The starting design is an 87-residue helical minibinder for a ParB/Sulfiredoxin domain-containing protein from Devosia, and it has no reliably predicted place on that target. All structures and binding effects here are computed, and none is measured in a laboratory.

Target: MIELPPAIEEYWYAFDWNVEALWALDLPSEAFPIDKLLWHLDVPLWELDGHRYALTPRQVLRSPYRYDKEYRRVRAASLVFPIEITRLKGRWLILDGVHRMTRAHEDGHEEIFVRKVPRKLIR

Starting binder: GVDLSEVADGLIDLFLREPPEEVADVVEEKGISMNFPLRVQTLAAEKLSPEQKERVIRSLRVVYARNPKTSVTPAELQRYIDAIRAA

This is the structural model for those sequences.
Amino acid sequence: MIELPPAIEEYWYAFDWNVEALWALDLPSEAFPIDKLLWHLDVPLWELDGHRYALTPRQVLRSPYRYDKEYRRVRAASLVFPIEITRLKGRWLILDGVHRMTRAHEDGHEEIFVRKVPRKLIR
Amino acid sequence: GVDLSEVADGLIDLFLREPPEEVADVVEEKGISMNFPLRVQTLAAEKLSPEQKERVIRSLRVVYARNPKTSVTPAELQRYIDAIRAA
Repeated sequence: MIELPPAIEEYWYAFDWNVEALWALDLPSEAFPIDKLLWHLDVPLWELDGHRYALTPRQVLRSPYRYDKEYRRVRAASLVFPIEITRLKGRWLILDGVHRMTRAHEDGHEEIFVRKVPRKLIR
Repeated sequence: GVDLSEVADGLIDLFLREPPEEVADVVEEKGISMNFPLRVQTLAAEKLSPEQKERVIRSLRVVYARNPKTSVTPAELQRYIDAIRAA
């Protein structure tokens, strides 16, 4: 991902990685309070009508028929996989697993399995 | 750098074609983290027959047994195995 909209630019930095690279890291999984991740529900992280970074997870949850494509991805997300998070600017940022976090939230989970990725490993 | 997409495709084929000991030898020789084959095989599992799933699981257990440095716990391994079976 090489372009970021202004809405999320302050929470992001350039790095050369993909999801398989995150999966290759040998990091422990731990239960983590989901409430520290819920701020992502209000970030326009998802594509809408061909436009990247235009749709928030909260919009999808509030209008699942209107945003059917993305809602199906939320419901299909497997909670077996821990999500990858990193500490950034006083918050926990999801590197991979926003659909999984969104599903876990909708299903009422208070905790989710995460892997905490040290910032040095994602540059 | 290694092309991880190519490694992933190679792992899928390896796990289906080779006996568990050979799979474990290749994973160890390549220095592949246990997390990587677990996730790759779990994502591929929906396309596998029940026999293929059990073959993959057998090899994952041997790979895991030969990786004492892994951060993957037995409980985590079991969650992946259950997911593969249910796929």

## Step 1

Is a colleague right that the binder's R39I and Y80I weaken binding?

Result: Yes, according to the prediction. Isoleucine removes a charge from helix 3 and an aromatic ring from helix 5. Neither version docks reliably, so contacts cannot explain the drop.

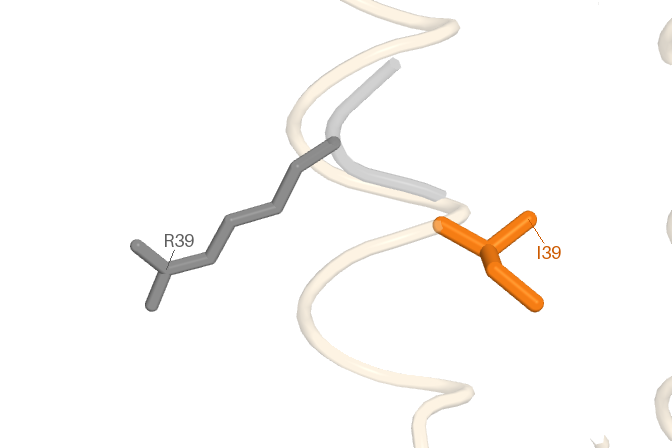
R39I, old binder laid onto the new pose, with no target residue close enough to draw; close-ups show old side chains gray, new ones orange and target residues blue. The close-ups each come from a single predicted structure, whose polar contacts are dashed; the text goes by what most predictions agree on, which may be fewer bonds.

## Step 2

What is your best estimate for L4G with R39K: stronger, weaker or unchanged binding?

Result: Weaker, by this estimate. Glycine strips a side chain from the opening loop, while lysine keeps position 39 positive. Placement remains uncertain.

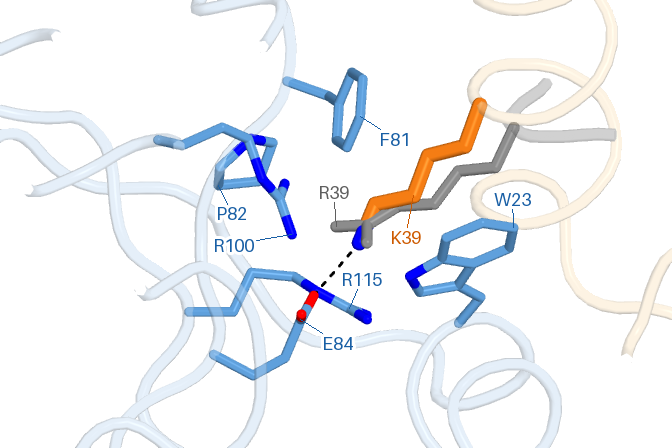
R39K with target W23, F81, P82 and E84.

## Step 3

Suppose S33K and E76A are present: is this a poorer binder?

Result: Yes, it is predicted to be poorer. Adding a base to a loop and removing an acid from helix 5 makes the binder more positive without settling it anywhere.

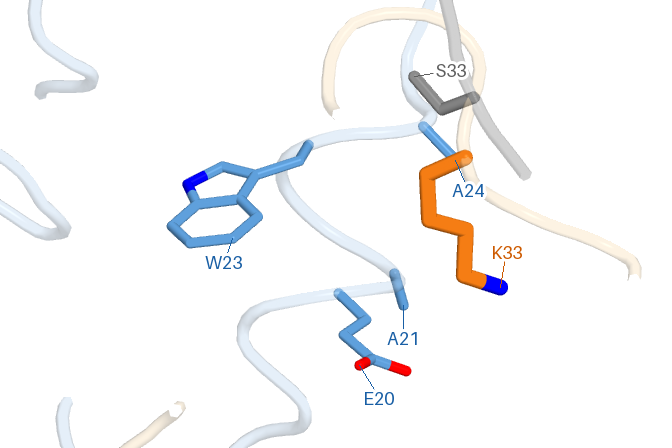
S33K, old binder laid onto the new pose, with target E20, W23 and A24.

## Step 4

Would you agree that S33M with T42I binds more poorly?

Result: Yes, as modelled. Two hydroxyl side chains, in the loop and helix 3, turn hydrophobic, but no dependable interface appears.

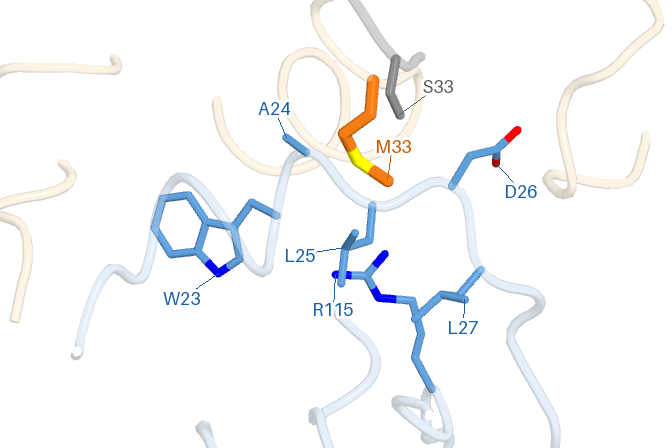
S33M with target A24, L25 and D26.

## Step 5

Do S33E and S71E strengthen, weaken or preserve binding?

Result: They weaken it, by this estimate. Two small loop residues become longer and acidic. With both poses uncertain, the cause is unknown.

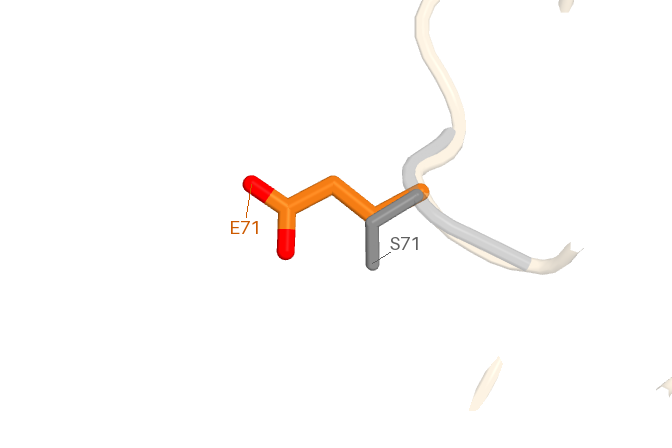
S71E, old binder laid onto the new pose, with no target residue close enough to draw.

## Step 6

Given R39Y and S71V, does the binder become poorer?

Result: Yes, in the prediction. Helix 3 trades a charge for a ring and a loop loses a hydroxyl, leaving the docking unresolved.

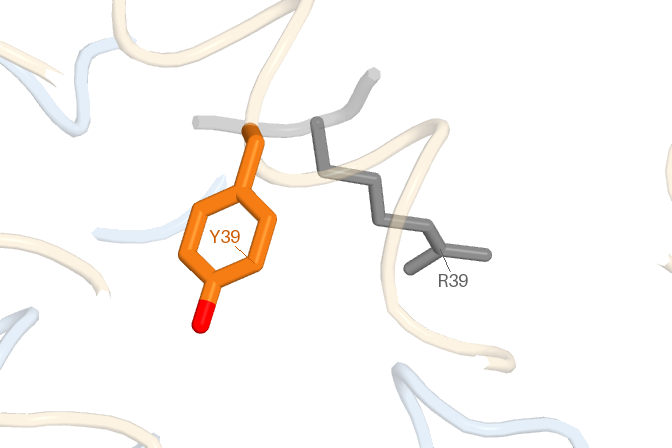
R39Y, old binder laid onto the new pose, with no target residue close enough to draw.

## Step 7

A colleague expects weaker binding from T42V with T70R; do you?

Result: The prediction sides with the colleague. Valine keeps threonine's shape in helix 3, while arginine adds a long, charged chain to a loop. There are no trustworthy contacts to compare.

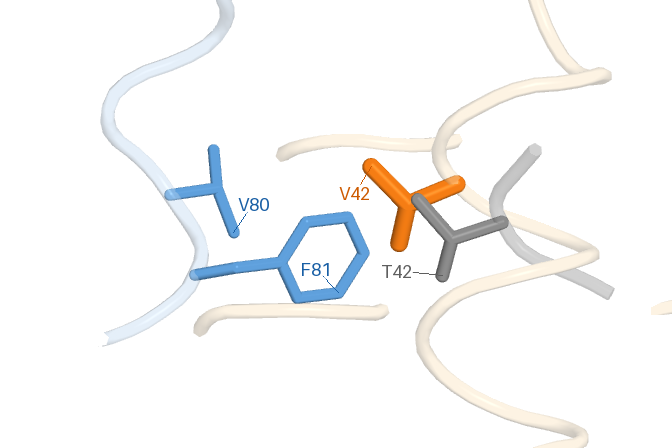
T42V with target V80 and F81.

## Step 8

How would you estimate the effect of N35I with T70K?

Result: Binding is predicted to weaken. A hydrophobic residue in helix 3 and a positive one in the loop still leave the binder without a settled position.

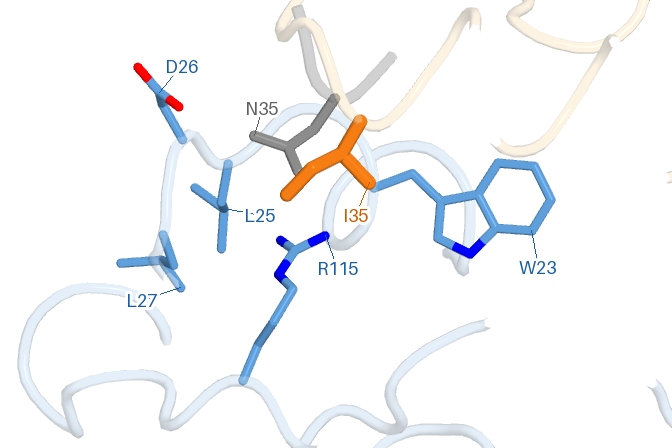
N35I with target L25, D26 and L27.

## Step 9

Suppose helix 5 carries E76D and Y80L: does binding suffer?

Result: Yes, as computed. The acid shortens and the ring disappears, but uncertain poses offer no explanation. The starting design remains the best design so far.

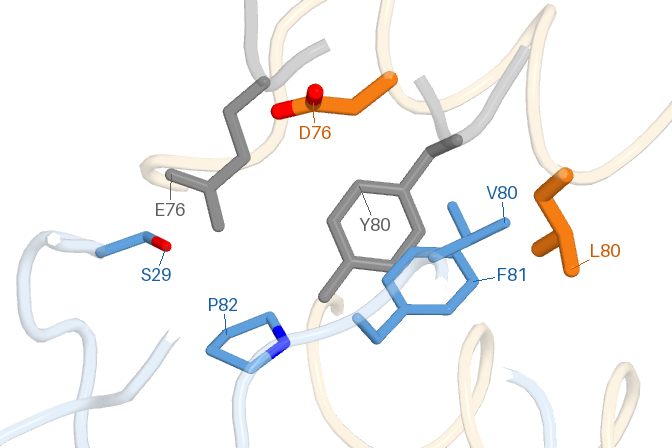
Y80L and E76D with target S29, V80, F81 and P82.

## Step 10

Is it true that D9Q with F36Y binds more poorly?

Result: No, it is predicted to bind far more strongly. The binder now takes a well-defined pose. Its Y36, in helix 3, lies against target E20, W23 and A24 and hydrogen-bonds to E20.

Tyrosine keeps phenylalanine's ring and adds a hydroxyl, which plausibly suits this partly hydrophobic, partly acidic patch. Binder Q9, in helix 1, makes no lasting target contact, though losing its charge may also matter. Both changes are carried forward.

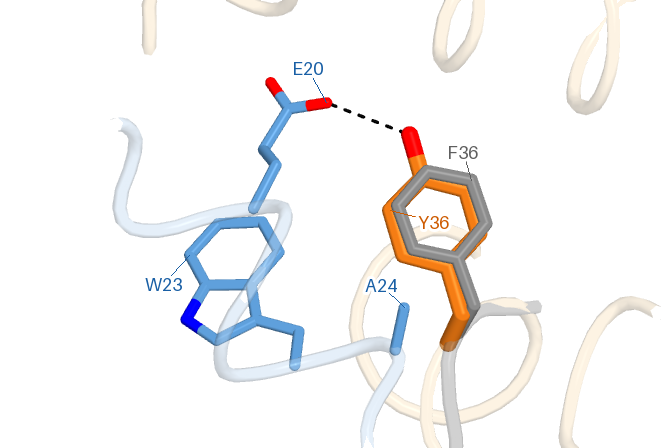
F36Y with target E20, W23 and A24.

## Step 11

What is your estimate for L4E with R79M?

Result: Far weaker predicted binding, with no reliable pose. Beforehand, binder L4 rests on target W23, and binder R79, in helix 5, on target F113. Glutamate probably suits the tryptophan face poorly, and methionine lacks the flat, charged group that arginine can lay against a ring. Either could be responsible.

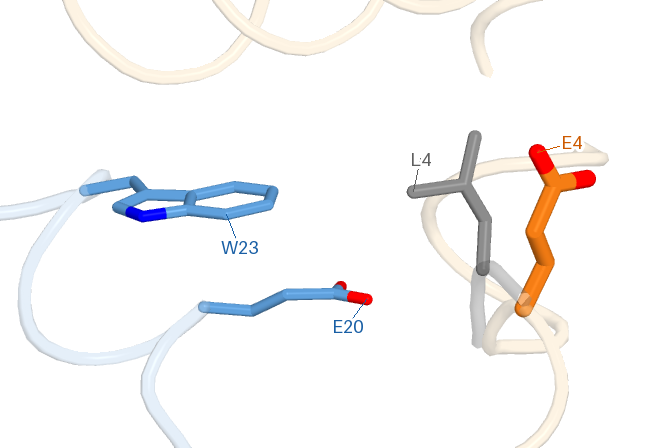
L4E, laid onto the earlier design's pose, with target E20 and W23.

## Step 12

With S33T and N35P in place, is the binder poorer?

Result: No, it is predicted to be better. Binder T33 keeps serine's hydrogen bond to the backbone of target A24 and its contact with D26, and now also nestles against A24. Binder P35 gives up asparagine's hydrogen bonds to target D26 and the L25 backbone, resting against D26 instead.

Elsewhere, binder T70 gains a hydrogen bond to target D26, and binder S71 meets target L27. Proline may steady the start of helix 3 while threonine fills a little more space. Both changes stay.

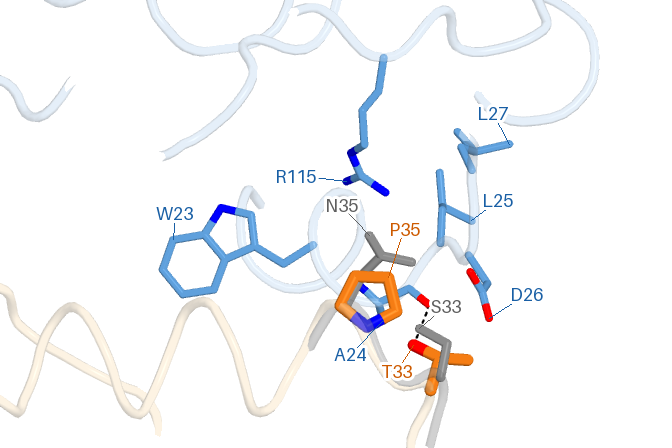
S33T and N35P with target A24, L25, D26 and L27.

## Step 13

Is a colleague right to expect weaker binding from R39L with L43F?

Result: Yes, far weaker in the prediction, and the pose becomes unreliable. Binder R39 contacts target W23 and P82, hydrogen-bonds to the P82 backbone and forms a salt bridge with E84, despite the target's positive R100 and R115 nearby. Leucine can make neither polar bond. Phenylalanine may also crowd the spot where binder L43 meets target W23 and F81.

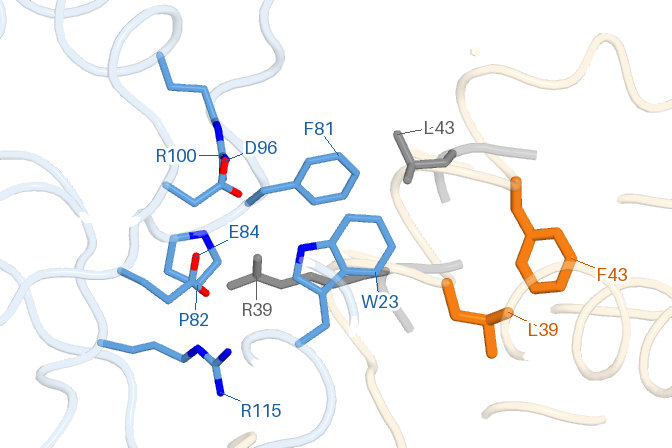
R39L and L43F, laid onto the earlier design's pose, with target W23, F81, P82 and E84.

## Step 14

Do P35L and R39F strengthen, weaken or preserve binding?

Result: They weaken it greatly, by this estimate, and docking turns uncertain. Leucine replaces the rigid proline beside target D26, and phenylalanine cannot pair with target E84. A ring alone seems a poor substitute for arginine, though the two effects are inseparable.

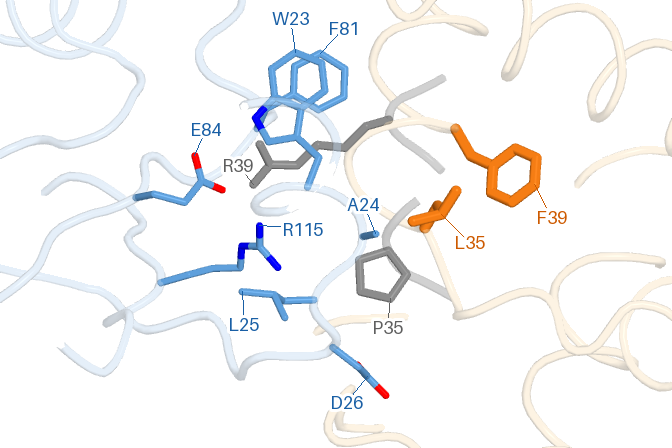
R39F and P35L with target W23, D26, F81 and E84.

## Step 15

Suppose the binder has R39K and T70K: is it poorer?

Result: Yes, far poorer as modelled, with no settled pose. Lysine keeps the charge at 39 but may not reach both target E84 and the P82 backbone as arginine's forked tip does. At 70, it removes the short hydroxyl side chain bonded to target D26, so charge alone appears insufficient for at least one position.

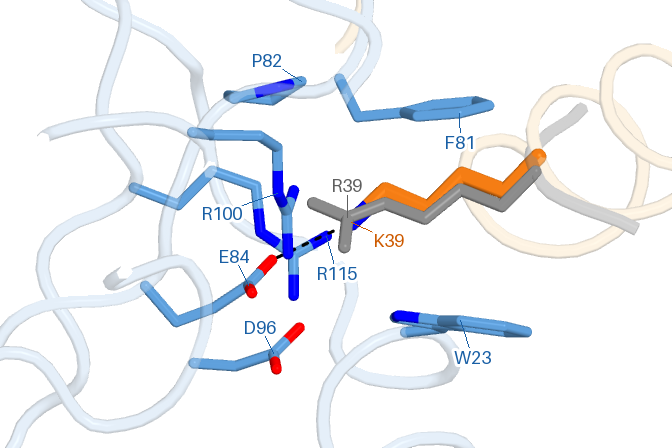
R39K with target W23, P82, E84 and R115.

## Step 16

Would you agree that E76R with Y80I binds more poorly?

Result: Yes, the predicted loss is large, and the docking is no longer dependable. Binder E76 only grazes target S29 and P82, whereas binder Y80 lies against target V80 and F81. Losing that broad ring is a likely cost, but the charge reversal could contribute.

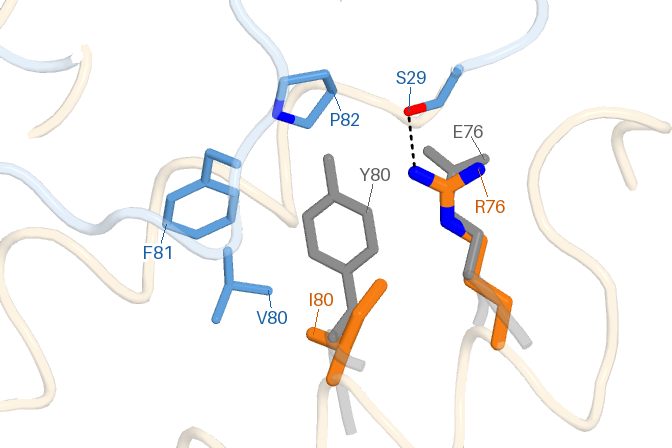
E76R and Y80I with target S29, V80, F81 and P82.

## Step 17

What would you estimate for L4H with R39D?

Result: Much weaker predicted binding, without a clear pose. Histidine is more polar than the leucine on target W23. Aspartate might suit target R100 and R115, but it is short and would repel E84, arginine's former partner.

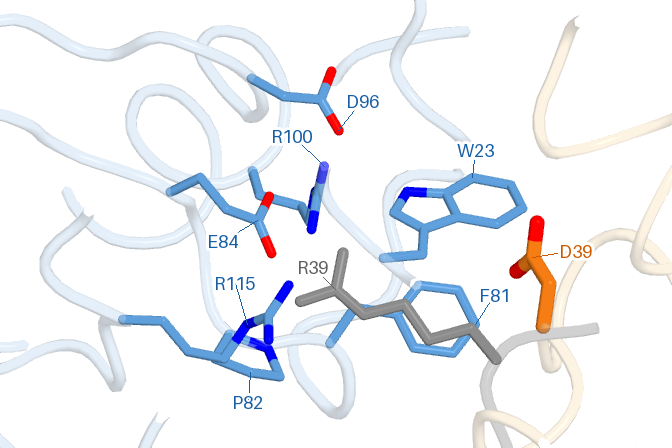
R39D, laid onto the earlier design's pose, with target E84, R100 and R115.

## Step 18

If D3E and P37A are present, does the binder become poorer?

Result: No, it improves in the prediction, and both changes are kept. Binder D3 has no lasting target contact, and E3 merely brushes target E20. Position 37 makes none before or after.

Binder Y36 gains a backbone-to-backbone hydrogen bond with target W23, while binder R39 stops resting against target P82 but keeps its polar bonds. Removing proline may let helix 3 adjust, though the changed residues' own contacts do not explain the gain.

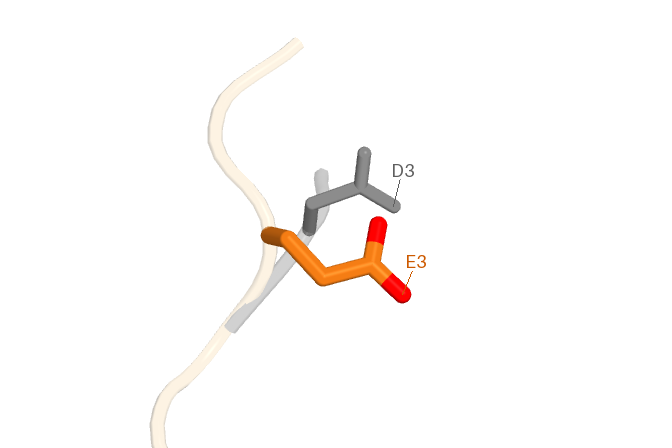
D3E, with no target residue close enough to draw.

## What the predictions favor

The best design overall carries D3E, D9Q, S33T, N35P, F36Y and P37A. It has a confidently modelled interface and far stronger predicted binding than the start.

Final binder: GVELSEVAQGLIDLFLREPPEEVADVVEEKGITMPYALRVQTLAAEKLSPEQKERVIRSLRVVYARNPKTSVTPAELQRYIDAIRAA

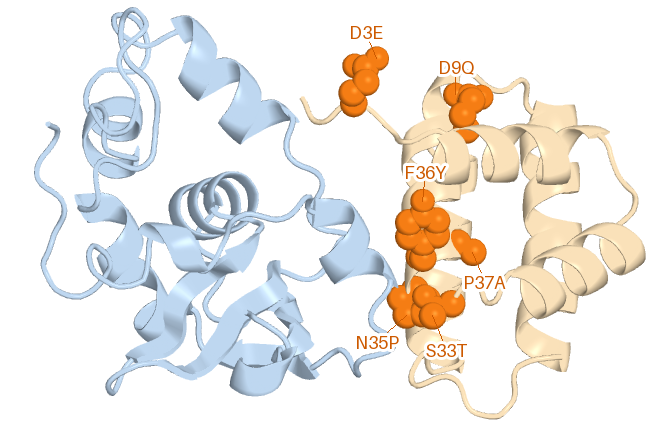
The final complex, target pale blue and binder pale orange, with side chains that differ from the start as orange spheres.

The predictions favor covering target W23, V80 and F81 with hydrophobic side chains, supplied by binder L4, Y36, L43, Y80 and A83, with T42 and R79 also meeting the target's aromatic rings. Binder Y36 and S5 offer hydrogen bonds to target E20. Around target A24 to P28, compact residues fit: binder T33, P35, T70 and S71, the last two bonding to target D26. Arginine at binder position 39 reaches both target E84 and the P82 backbone.

The predictions argue against replacing that arginine, putting polar residues at binder position 4, lengthening T70 or removing the Y80 ring. Because every change comes paired with another, each single-position preference remains an inference.